# Recognizing an aromatic surface on an archaeal endonuclease

A surface that mixes aromatic rings with charged side chains and loop backbone makes competing demands on a binder. The rings offer nonpolar area to cover, while the polar groups around them need new partners for any water they give up. An endonuclease from the TACK group of archaea poses this problem to a helical minibinder of 68 residues. All structures and effects on binding described here are computed, and none has been tested by experiment.

Target sequence: MVSEVVARRRNAFNVERRLVKLLSTNPENHVFRVPVSGVGEHFPDVFMVNNIEDRIVAFEVKVTSGKKVKIKGFQVSKLFRFLDAFKRYSKREAVLAVWFSSAQKWVFKRVDSLFSVDMVVTVEDESDWTPNVRLRGKA

Starting binder sequence: MEELFEEYKKAYQKGEEKKEMEVAKKFYEKYKDQPEKLEKYLKEALNSKDPLRMFFAVSVLVAKAESQ

Predicted structure:
Amino acid sequence: MVSEVVARRRNAFNVERRLVKLLSTNPENHVFRVPVSGVGEHFPDVFMVNNIEDRIVAFEVKVTSGKKVKIKGFQVSKLFRFLDAFKRYSKREAVLAVWFSSAQKWVFKRVDSLFSVDMVVTVEDESDWTPNVRLRGKA
Amino acid sequence: MEELFEEYKKAYQKGEEKKEMEVAKKFYEKYKDQPEKLEKYLKEALNSKDPLRMFFAVSVLVAKAESQ
């Protein structure tokens, strides 16, 4: 954890800003948190553009202090509608990003298509999508 | 149109999210009565592969949605 002075200066933590910070550690990622409430039926919580990889990724972001979340397929349908506007990108990915706050762990699940089947994401799941970020900049 | 995008870009580079949306709302309010011009601009911005223009266009679409 960075010093308490940094935490005091950045008191507006939320899970979406945590994701933006993580993804932005790669300078080729251009990351945007969509600042909407109540009208977000066509907007992801966060999306990112990487023109080197010809890639746009739309995220639905969840946070829990528990060990699992349940997601219905229709809750991510907005990601596919959003991505349809960006057909100039060869890689258009819809991703569920779950922050398990007690474990301090992200689990990323790629959504390949819409289904009416509920999804359960647990803290023990392995991510099937990996952010393009450098986790160590010490060397 | 480009003056407001330049304002947006400056706010974005400074991380001023509230100012970003203020500029996007100003853009929507200025052009909401010229819907064909507005839609053309937004379509071009979304297809531009310029991340900041894409973010601006999305922000304007948010402002439009919030106005209704």

The binder's fourth helix lies along the target's nonpolar patch, which includes Phe32, Phe43, Phe47, Phe82 and Phe86. Nearby, binder Glu17, Asn47 and Lys49 make polar contacts. Each round swaps one or two binder residues in the parent, the best design so far, and compares the variant with it.

## Round 1: Lys43Glu and Ala57Gly

Lys43Glu reverses a charge in the binder's third helix, and Ala57Gly removes a methyl group from the fourth. Neither original residue keeps steady contact with the target. Under these swaps, predicted affinity goes up, and the variant becomes the parent.

The new residues also stay clear of the target. Elsewhere, binder Asn47 gains a hydrogen bond to the backbone of target Lys87, and binder Ala65 reaches target Phe43. A small adjustment in how the helices sit may be responsible, but neither swap can be credited alone.

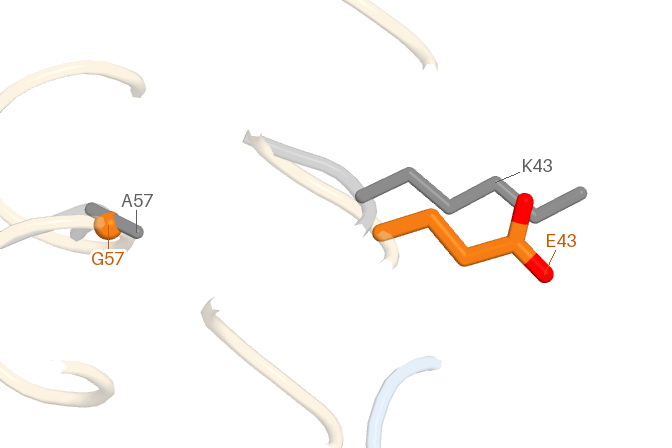
Lys43Glu and Ala57Gly have no target residue near enough to draw; close-ups show old side chains in gray, new ones in orange and target residues in blue. The close-ups each come from a single predicted structure, whose polar contacts are dashed; the text counts only contacts that most of the models share.

## Round 2: Met54Trp and Ser59His

Both swaps fall in the binder's fourth helix, where Met54 rests against target Val49, Phe86 and Tyr89, and Ser59 only grazes target Phe32. With tryptophan and histidine introduced, computed affinity falls steeply, and the parent stands.

The variant has no reliably modeled binding position. A rigid indole may not fit where flexible methionine does, although the histidine could also be at fault.

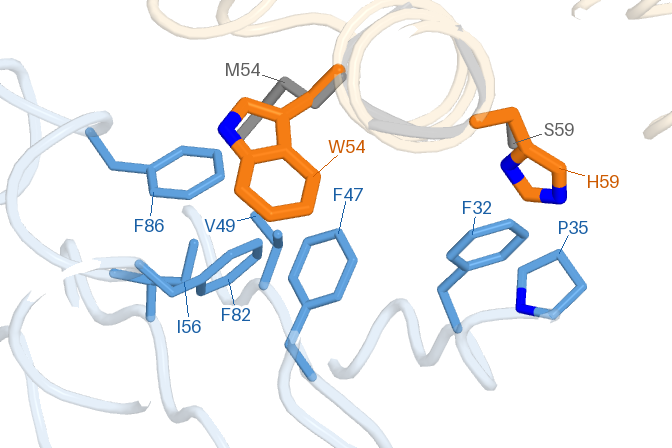
Met54Trp and Ser59His are laid onto the parent's pose, near target Phe32, Val49 and Phe86.

## Round 3: Met21Ala

Met21, in the binder's second helix, leans on target Pro35. The Met21Ala variant is expected to bind about as well as the parent, and is not carried forward.

Alanine no longer reaches the target, and binder Asn47 loses its bond to target Lys87. The contact with the proline appears to contribute little.

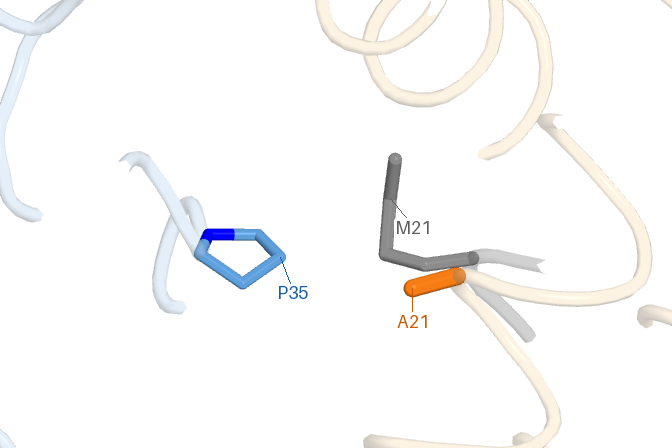
Met21Ala is shown beside target Pro35.

## Round 4: Val58Glu

Binder Val58, in the fourth helix, nestles among target Val34, Phe43, Phe47 and Phe82. Under Val58Glu, predicted affinity drops sharply, and the swap is discarded.

No trustworthy arrangement of the complex emerges. The likely cause is that a carboxylate would have to shed its water among hydrocarbon side chains that offer neither a countercharge nor a hydrogen-bond donor.

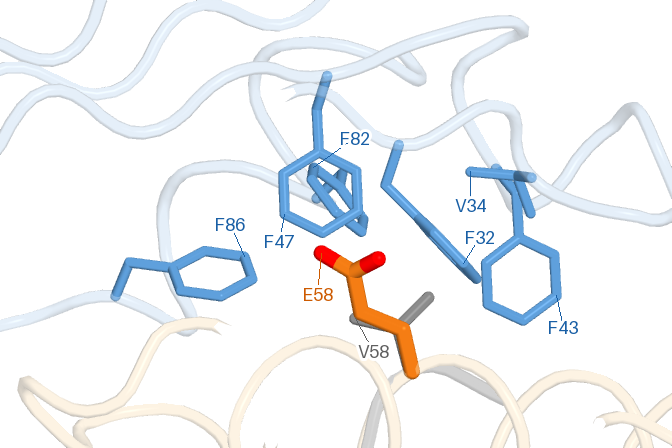
Val58Glu is laid onto the parent's pose, among target Val34, Phe43, Phe47 and Phe82.

## Round 5: Val62Arg

One helical turn along, binder Val62 touches target Val36 and Phe43. With arginine introduced, modeled affinity holds steady, and the parent is kept.

Arginine lies against target Val34, Pro35 and Phe43 and hydrogen-bonds to the Pro35 backbone. Binder Pro51 gains target Phe32, while binder Phe55 and Ala65 lose some packing. This charge is probably tolerated because its long stem supplies nonpolar contact and its tip finds a partner.

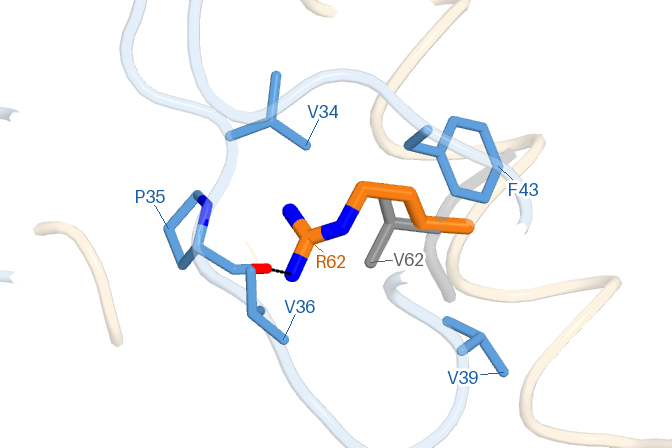
Val62Arg is shown with target Val34, Pro35, Val36 and Phe43.

## Round 6: Asn47Gln and Met54Val

Asn47, in the binder's third helix, hydrogen-bonds to the backbone of target Lys87 and both bonds to and rests on target Arg88. Binder Met54 covers target Val49, Phe86 and Tyr89. The double variant is predicted to bind as well as the parent, which stays.

Glutamine keeps the earlier contacts and adds bonds to the backbone of target Ala85 and Arg88, while valine touches target Phe47 and Phe86. Binder Glu66 also bonds to the backbone of target Ser37. The extra bonds may offset altered packing, or both swaps may be neutral.

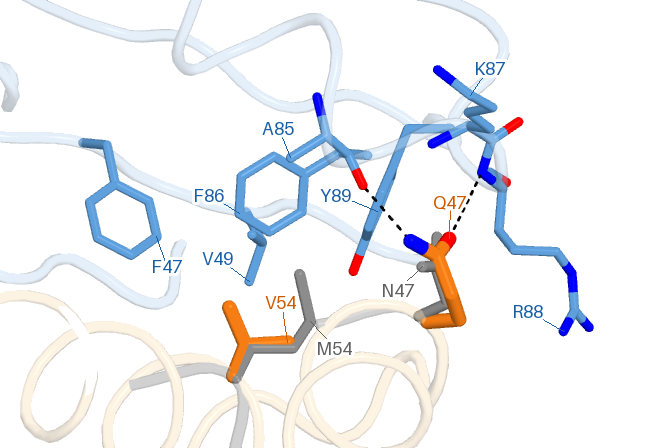
Asn47Gln and Met54Val are shown with target Phe47, Ala85, Phe86, Lys87 and Arg88.

## Round 7: Tyr8Asp and Phe55Leu

Tyr8, in the binder's first helix, brushes target Phe32. Phe55, in the fourth, spreads over target His30, Val31, Phe32 and Phe47. Under the two swaps, predicted affinity is essentially unchanged, and neither is adopted.

Aspartate makes no lasting contact. Leucine retains target Phe32 and Phe47, and binder Pro51 and Leu52 now meet Phe32 as well. Neither of the binder's rings seems essential, perhaps because neighbors help cover the same surface.

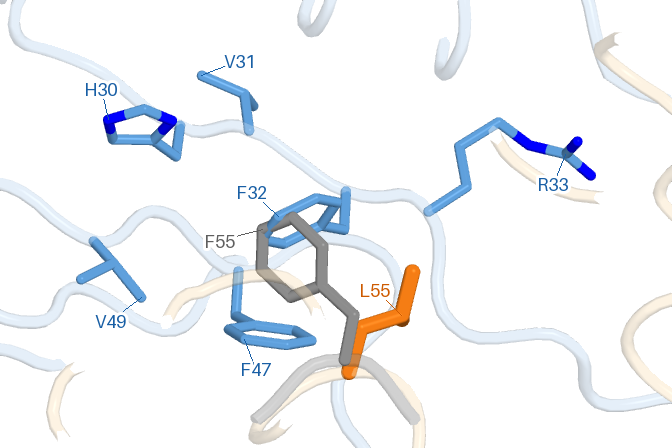
Phe55Leu is shown with target His30, Val31, Phe32 and Phe47.

## Round 8: Met54Leu and Val62Phe

In the binder's fourth helix, Met54 meets target Val49, Phe86 and Tyr89, and Val62 meets target Val36 and Phe43. With leucine and phenylalanine introduced, computed affinity falls a long way, and the parent remains.

Leucine exchanges target Val49 for Phe47, and phenylalanine contacts target Val34, Pro35, Ser37 and Phe43. Binder Asn47 and Lys49 lose their bonds to the backbone of target Lys87 and Arg88, respectively. Both swaps are nonpolar, so shape is the likelier problem, though their separate effects are unknown.

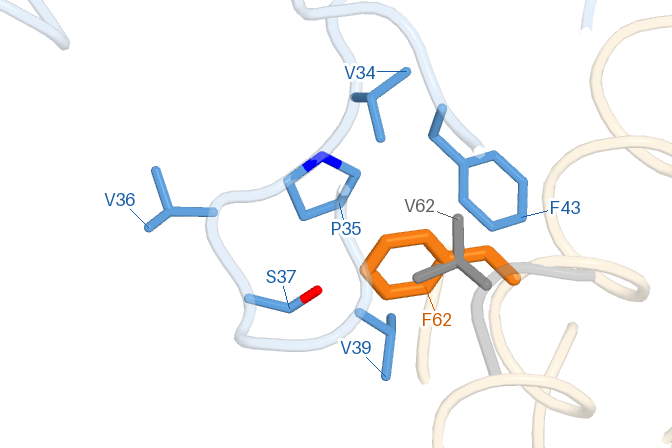
Val62Phe is shown with target Val34, Pro35, Val36, Ser37 and Phe43.

## Round 9: Asn47Tyr and Glu66Asp

Binder Asn47 engages target Lys87 and Arg88, while Glu66, late in the fourth helix, bonds to target Ser37 and touches Val39. This variant is expected to match the parent in affinity, and is set aside.

Tyrosine gives up target Lys87 but keeps the packing and main-chain bond with Arg88. Aspartate holds target Ser37 and lets go of Val39, and binder Lys49 loses its bond to the Arg88 backbone. These lost contacts appear dispensable here.

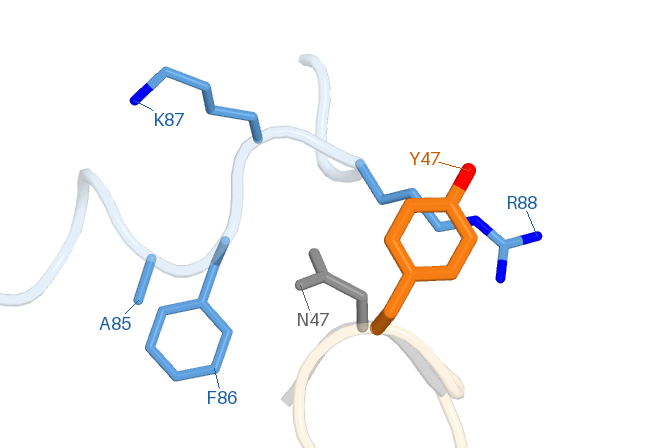
Asn47Tyr is shown with target Ala85, Phe86, Lys87 and Arg88.

## Round 10: Glu17Asp and Lys49Ile

Glu17, in the binder's second helix, forms salt bridges with target Arg17 and Arg33. Lys49, in a binder loop, pairs with target Asp54, bonds to Asn51 and the Arg88 backbone, and lies against Arg88 and Tyr89. Under these swaps, predicted affinity goes down heavily, so the parent is retained.

The shorter aspartate scarcely reaches the arginines, and isoleucine keeps only the main-chain bond to target Asn51. Lost charge pairing plausibly explains the decline, but it cannot be divided between the two sites.

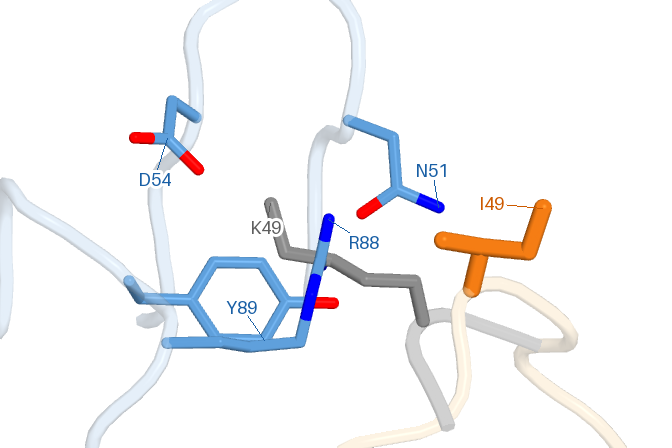
Lys49Ile is shown with target Asn51, Asp54, Arg88 and Tyr89.

## Round 11: Ala65Tyr

Ala65, near the end of the binder's fourth helix, touches target Val39 and Phe43. With tyrosine introduced, modeled affinity stays level, and the swap is not kept.

The ring preserves both contacts and adds target His42. This edge of the interface seems to have room for bulk without rewarding it.

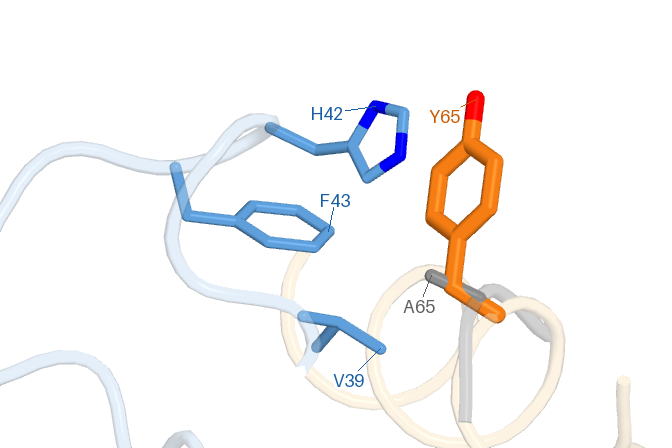
Ala65Tyr is shown with target Val39, His42 and Phe43.

## Round 12: Tyr12Glu and Met54Ala

Tyr12, in the binder's first helix, rests on target Phe32, and binder Met54 on target Val49, Phe86 and Tyr89. The variant is predicted to bind less tightly than the parent, which carries on.

Glutamate has no steady contact, and alanine only skims target Phe47 and Phe86. Binder Lys49 loses its bond to the target's Arg88 backbone, while binder Glu66 gains one to the Ser37 backbone. Reduced cover of the target's rings, at either site or both, is a reasonable explanation.

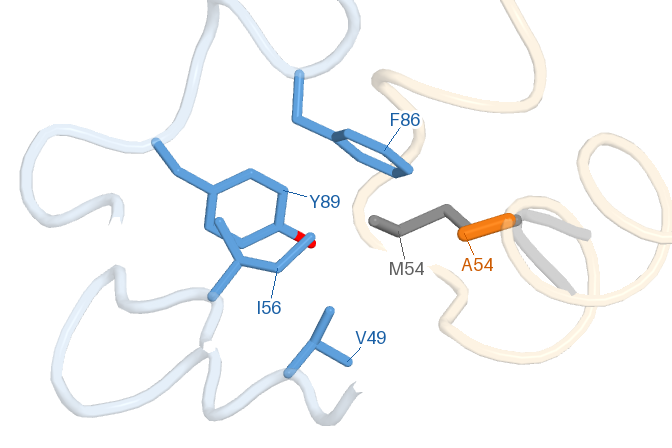
Met54Ala is shown with target Val49, Ile56, Phe86 and Tyr89.

## Round 13: Leu46Ile

Leu46, in the binder's third helix, sits against target Phe86. Under Leu46Ile, computed affinity holds steady, and the parent is unchanged.

Isoleucine touches target Ala85 as well as Phe86, while binder Asn47 loses its bond to target Lys87. Either isomer appears to cover the ring adequately.

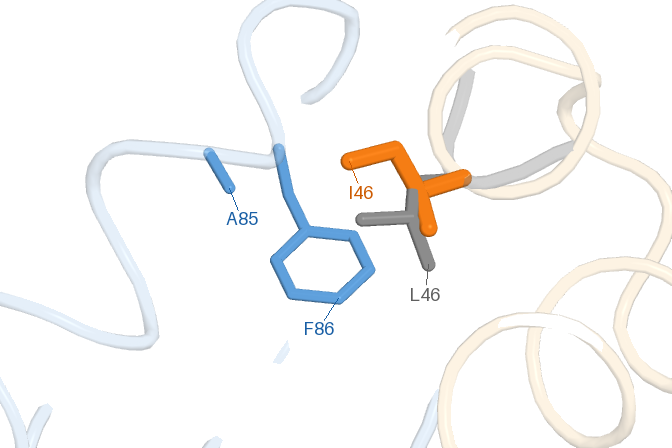
Leu46Ile is shown with target Ala85 and Phe86.

## Round 14: Val62Leu

This swap lengthens binder Val62, the neighbor of target Val36 and Phe43. With leucine introduced, predicted affinity falls, and valine stays.

Leucine trades target Val36 for Pro35. Farther away, binder Asn47, Met54 and Ala65 lose contact with target Lys87, Val49 and Phe43, respectively. Size alone cannot be the reason, since arginine is tolerated. Bulk close to the main chain may displace the helix, whereas a slender arginine can bend aside.

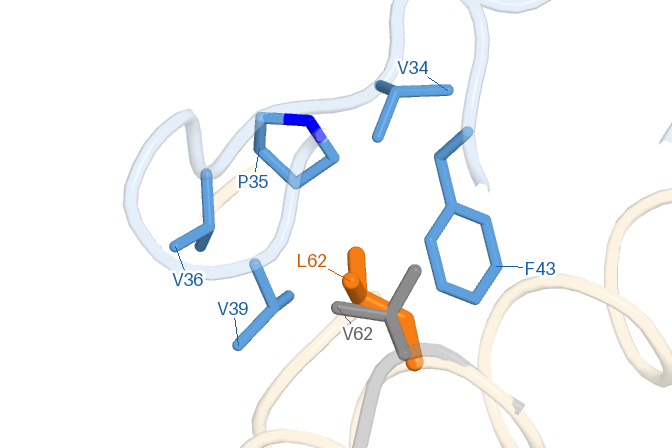
Val62Leu is shown with target Pro35, Val36 and Phe43.

## Round 15: Phe55Lys

Binder Phe55 covers target His30, Val31, Phe32 and Phe47. The Phe55Lys variant is expected to bind more tightly than the parent, and takes its place.

Lysine touches only target Phe32. Binder Pro51 gains contact with that ring, and binder Glu66 bonds to the backbone of target Ser37. Both gains also occur in variants that do not improve, so the contacts leave this result unexplained. Lysine may suit a partly exposed position by laying its stem on the ring and leaving its charge in water.

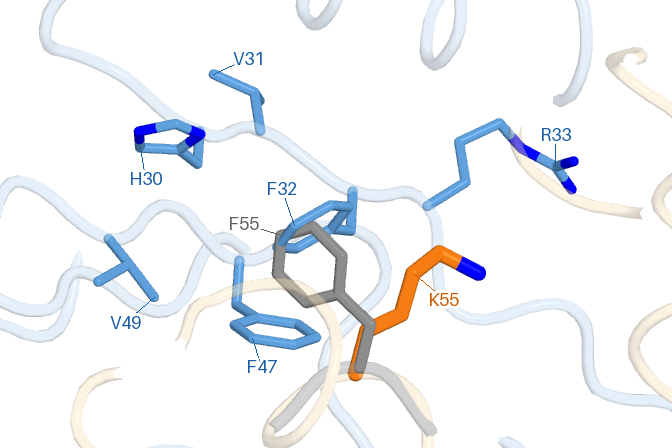
Phe55Lys is shown with target His30, Val31, Phe32 and Phe47.

## Round 16: Glu66Lys

In the new parent, binder Glu66 bonds to the backbone of target Ser37 and touches Val39. Under Glu66Lys, predicted affinity is about the same, and glutamate is retained.

Lysine keeps the packing and loses the bond. Tolerance of either charge suggests a solvent-exposed position.

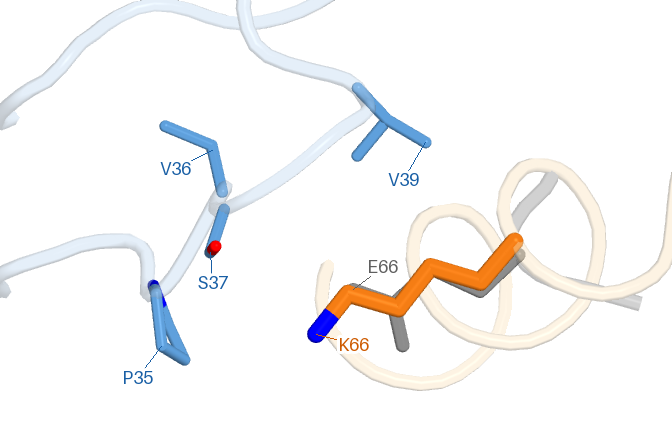
Glu66Lys is shown with target Ser37 and Val39.

## Round 17: Met54Glu and Lys55Tyr

Binder Met54 lies against target Val49, Phe86 and Tyr89, and the adjacent Lys55 against target Phe32. With glutamate and tyrosine introduced, computed affinity falls drastically, and the parent stands.

The variant settles into no dependable complex. Burying a carboxylate at binder position 54 is the likelier cause, given that position 55 accommodates a ring in earlier designs, but the tyrosine is not tested alone.

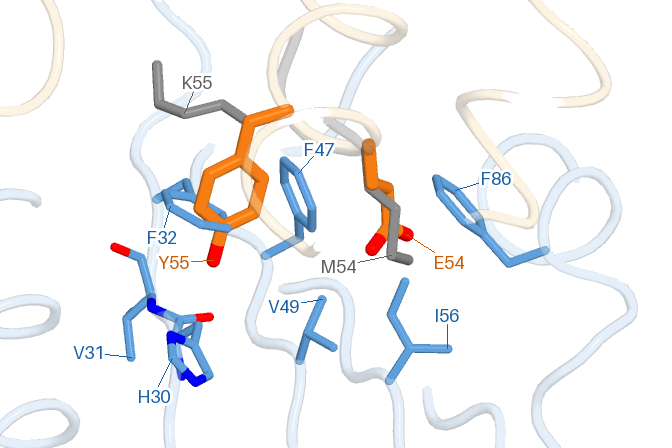
Met54Glu and Lys55Tyr are laid onto the parent's pose, near target Phe32, Phe47, Val49 and Phe86.

## The resulting design

The best design comes from round 15 and carries Lys43Glu, Ala57Gly and Phe55Lys. It has a confidently modeled interface and is predicted to bind far better than the starting design.

Final binder sequence: MEELFEEYKKAYQKGEEKKEMEVAKKFYEKYKDQPEKLEKYLEEALNSKDPLRMKFGVSVLVAKAESQ

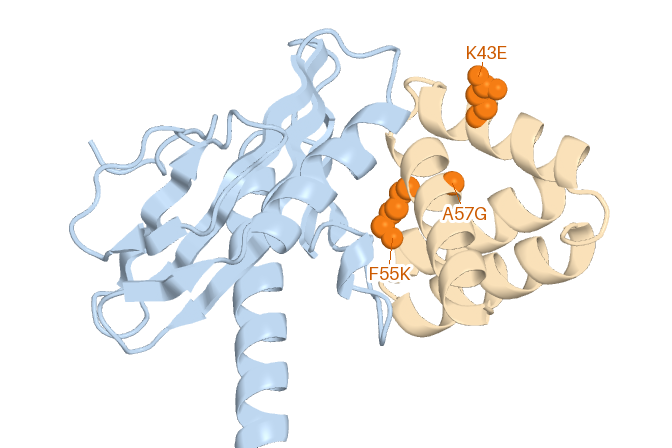
The final complex shows the target in pale blue and the binder in pale orange, with the side chains of Lys43Glu, Ala57Gly and Phe55Lys as orange spheres.

## What this target asks of a binder

The predictions favor a closely fitted nonpolar face on the binder's fourth helix. Val58 belongs among target Val34, Phe47 and Phe82, and compact Val62 beside target Val36 and Phe43, where arginine is also tolerated. Binder position 54, over target Phe86 and Tyr89, appears to suit methionine or perhaps valine, although it is only ever changed alongside another residue. At binder position 55, facing target Phe32, lysine is favored over phenylalanine.

Around this face, the models support keeping binder Glu17, which is long enough to reach target Arg17 and Arg33, and binder Lys49, which pairs with target Asp54; the evidence covers only their joint replacement. Binder Glu43 and Gly57 are likewise favored as a pair, without touching the target. Binder positions 21, 46, 47, 65 and 66 accept the alternatives tried with no predicted gain.

The changes to avoid are an acid at binder position 58 and leucine at 62. Paired swaps also argue, less firmly, against phenylalanine at 62 and against tryptophan, leucine, alanine or glutamate at 54. On this surface, the predictions favor fit and well-placed charges over added hydrophobic bulk.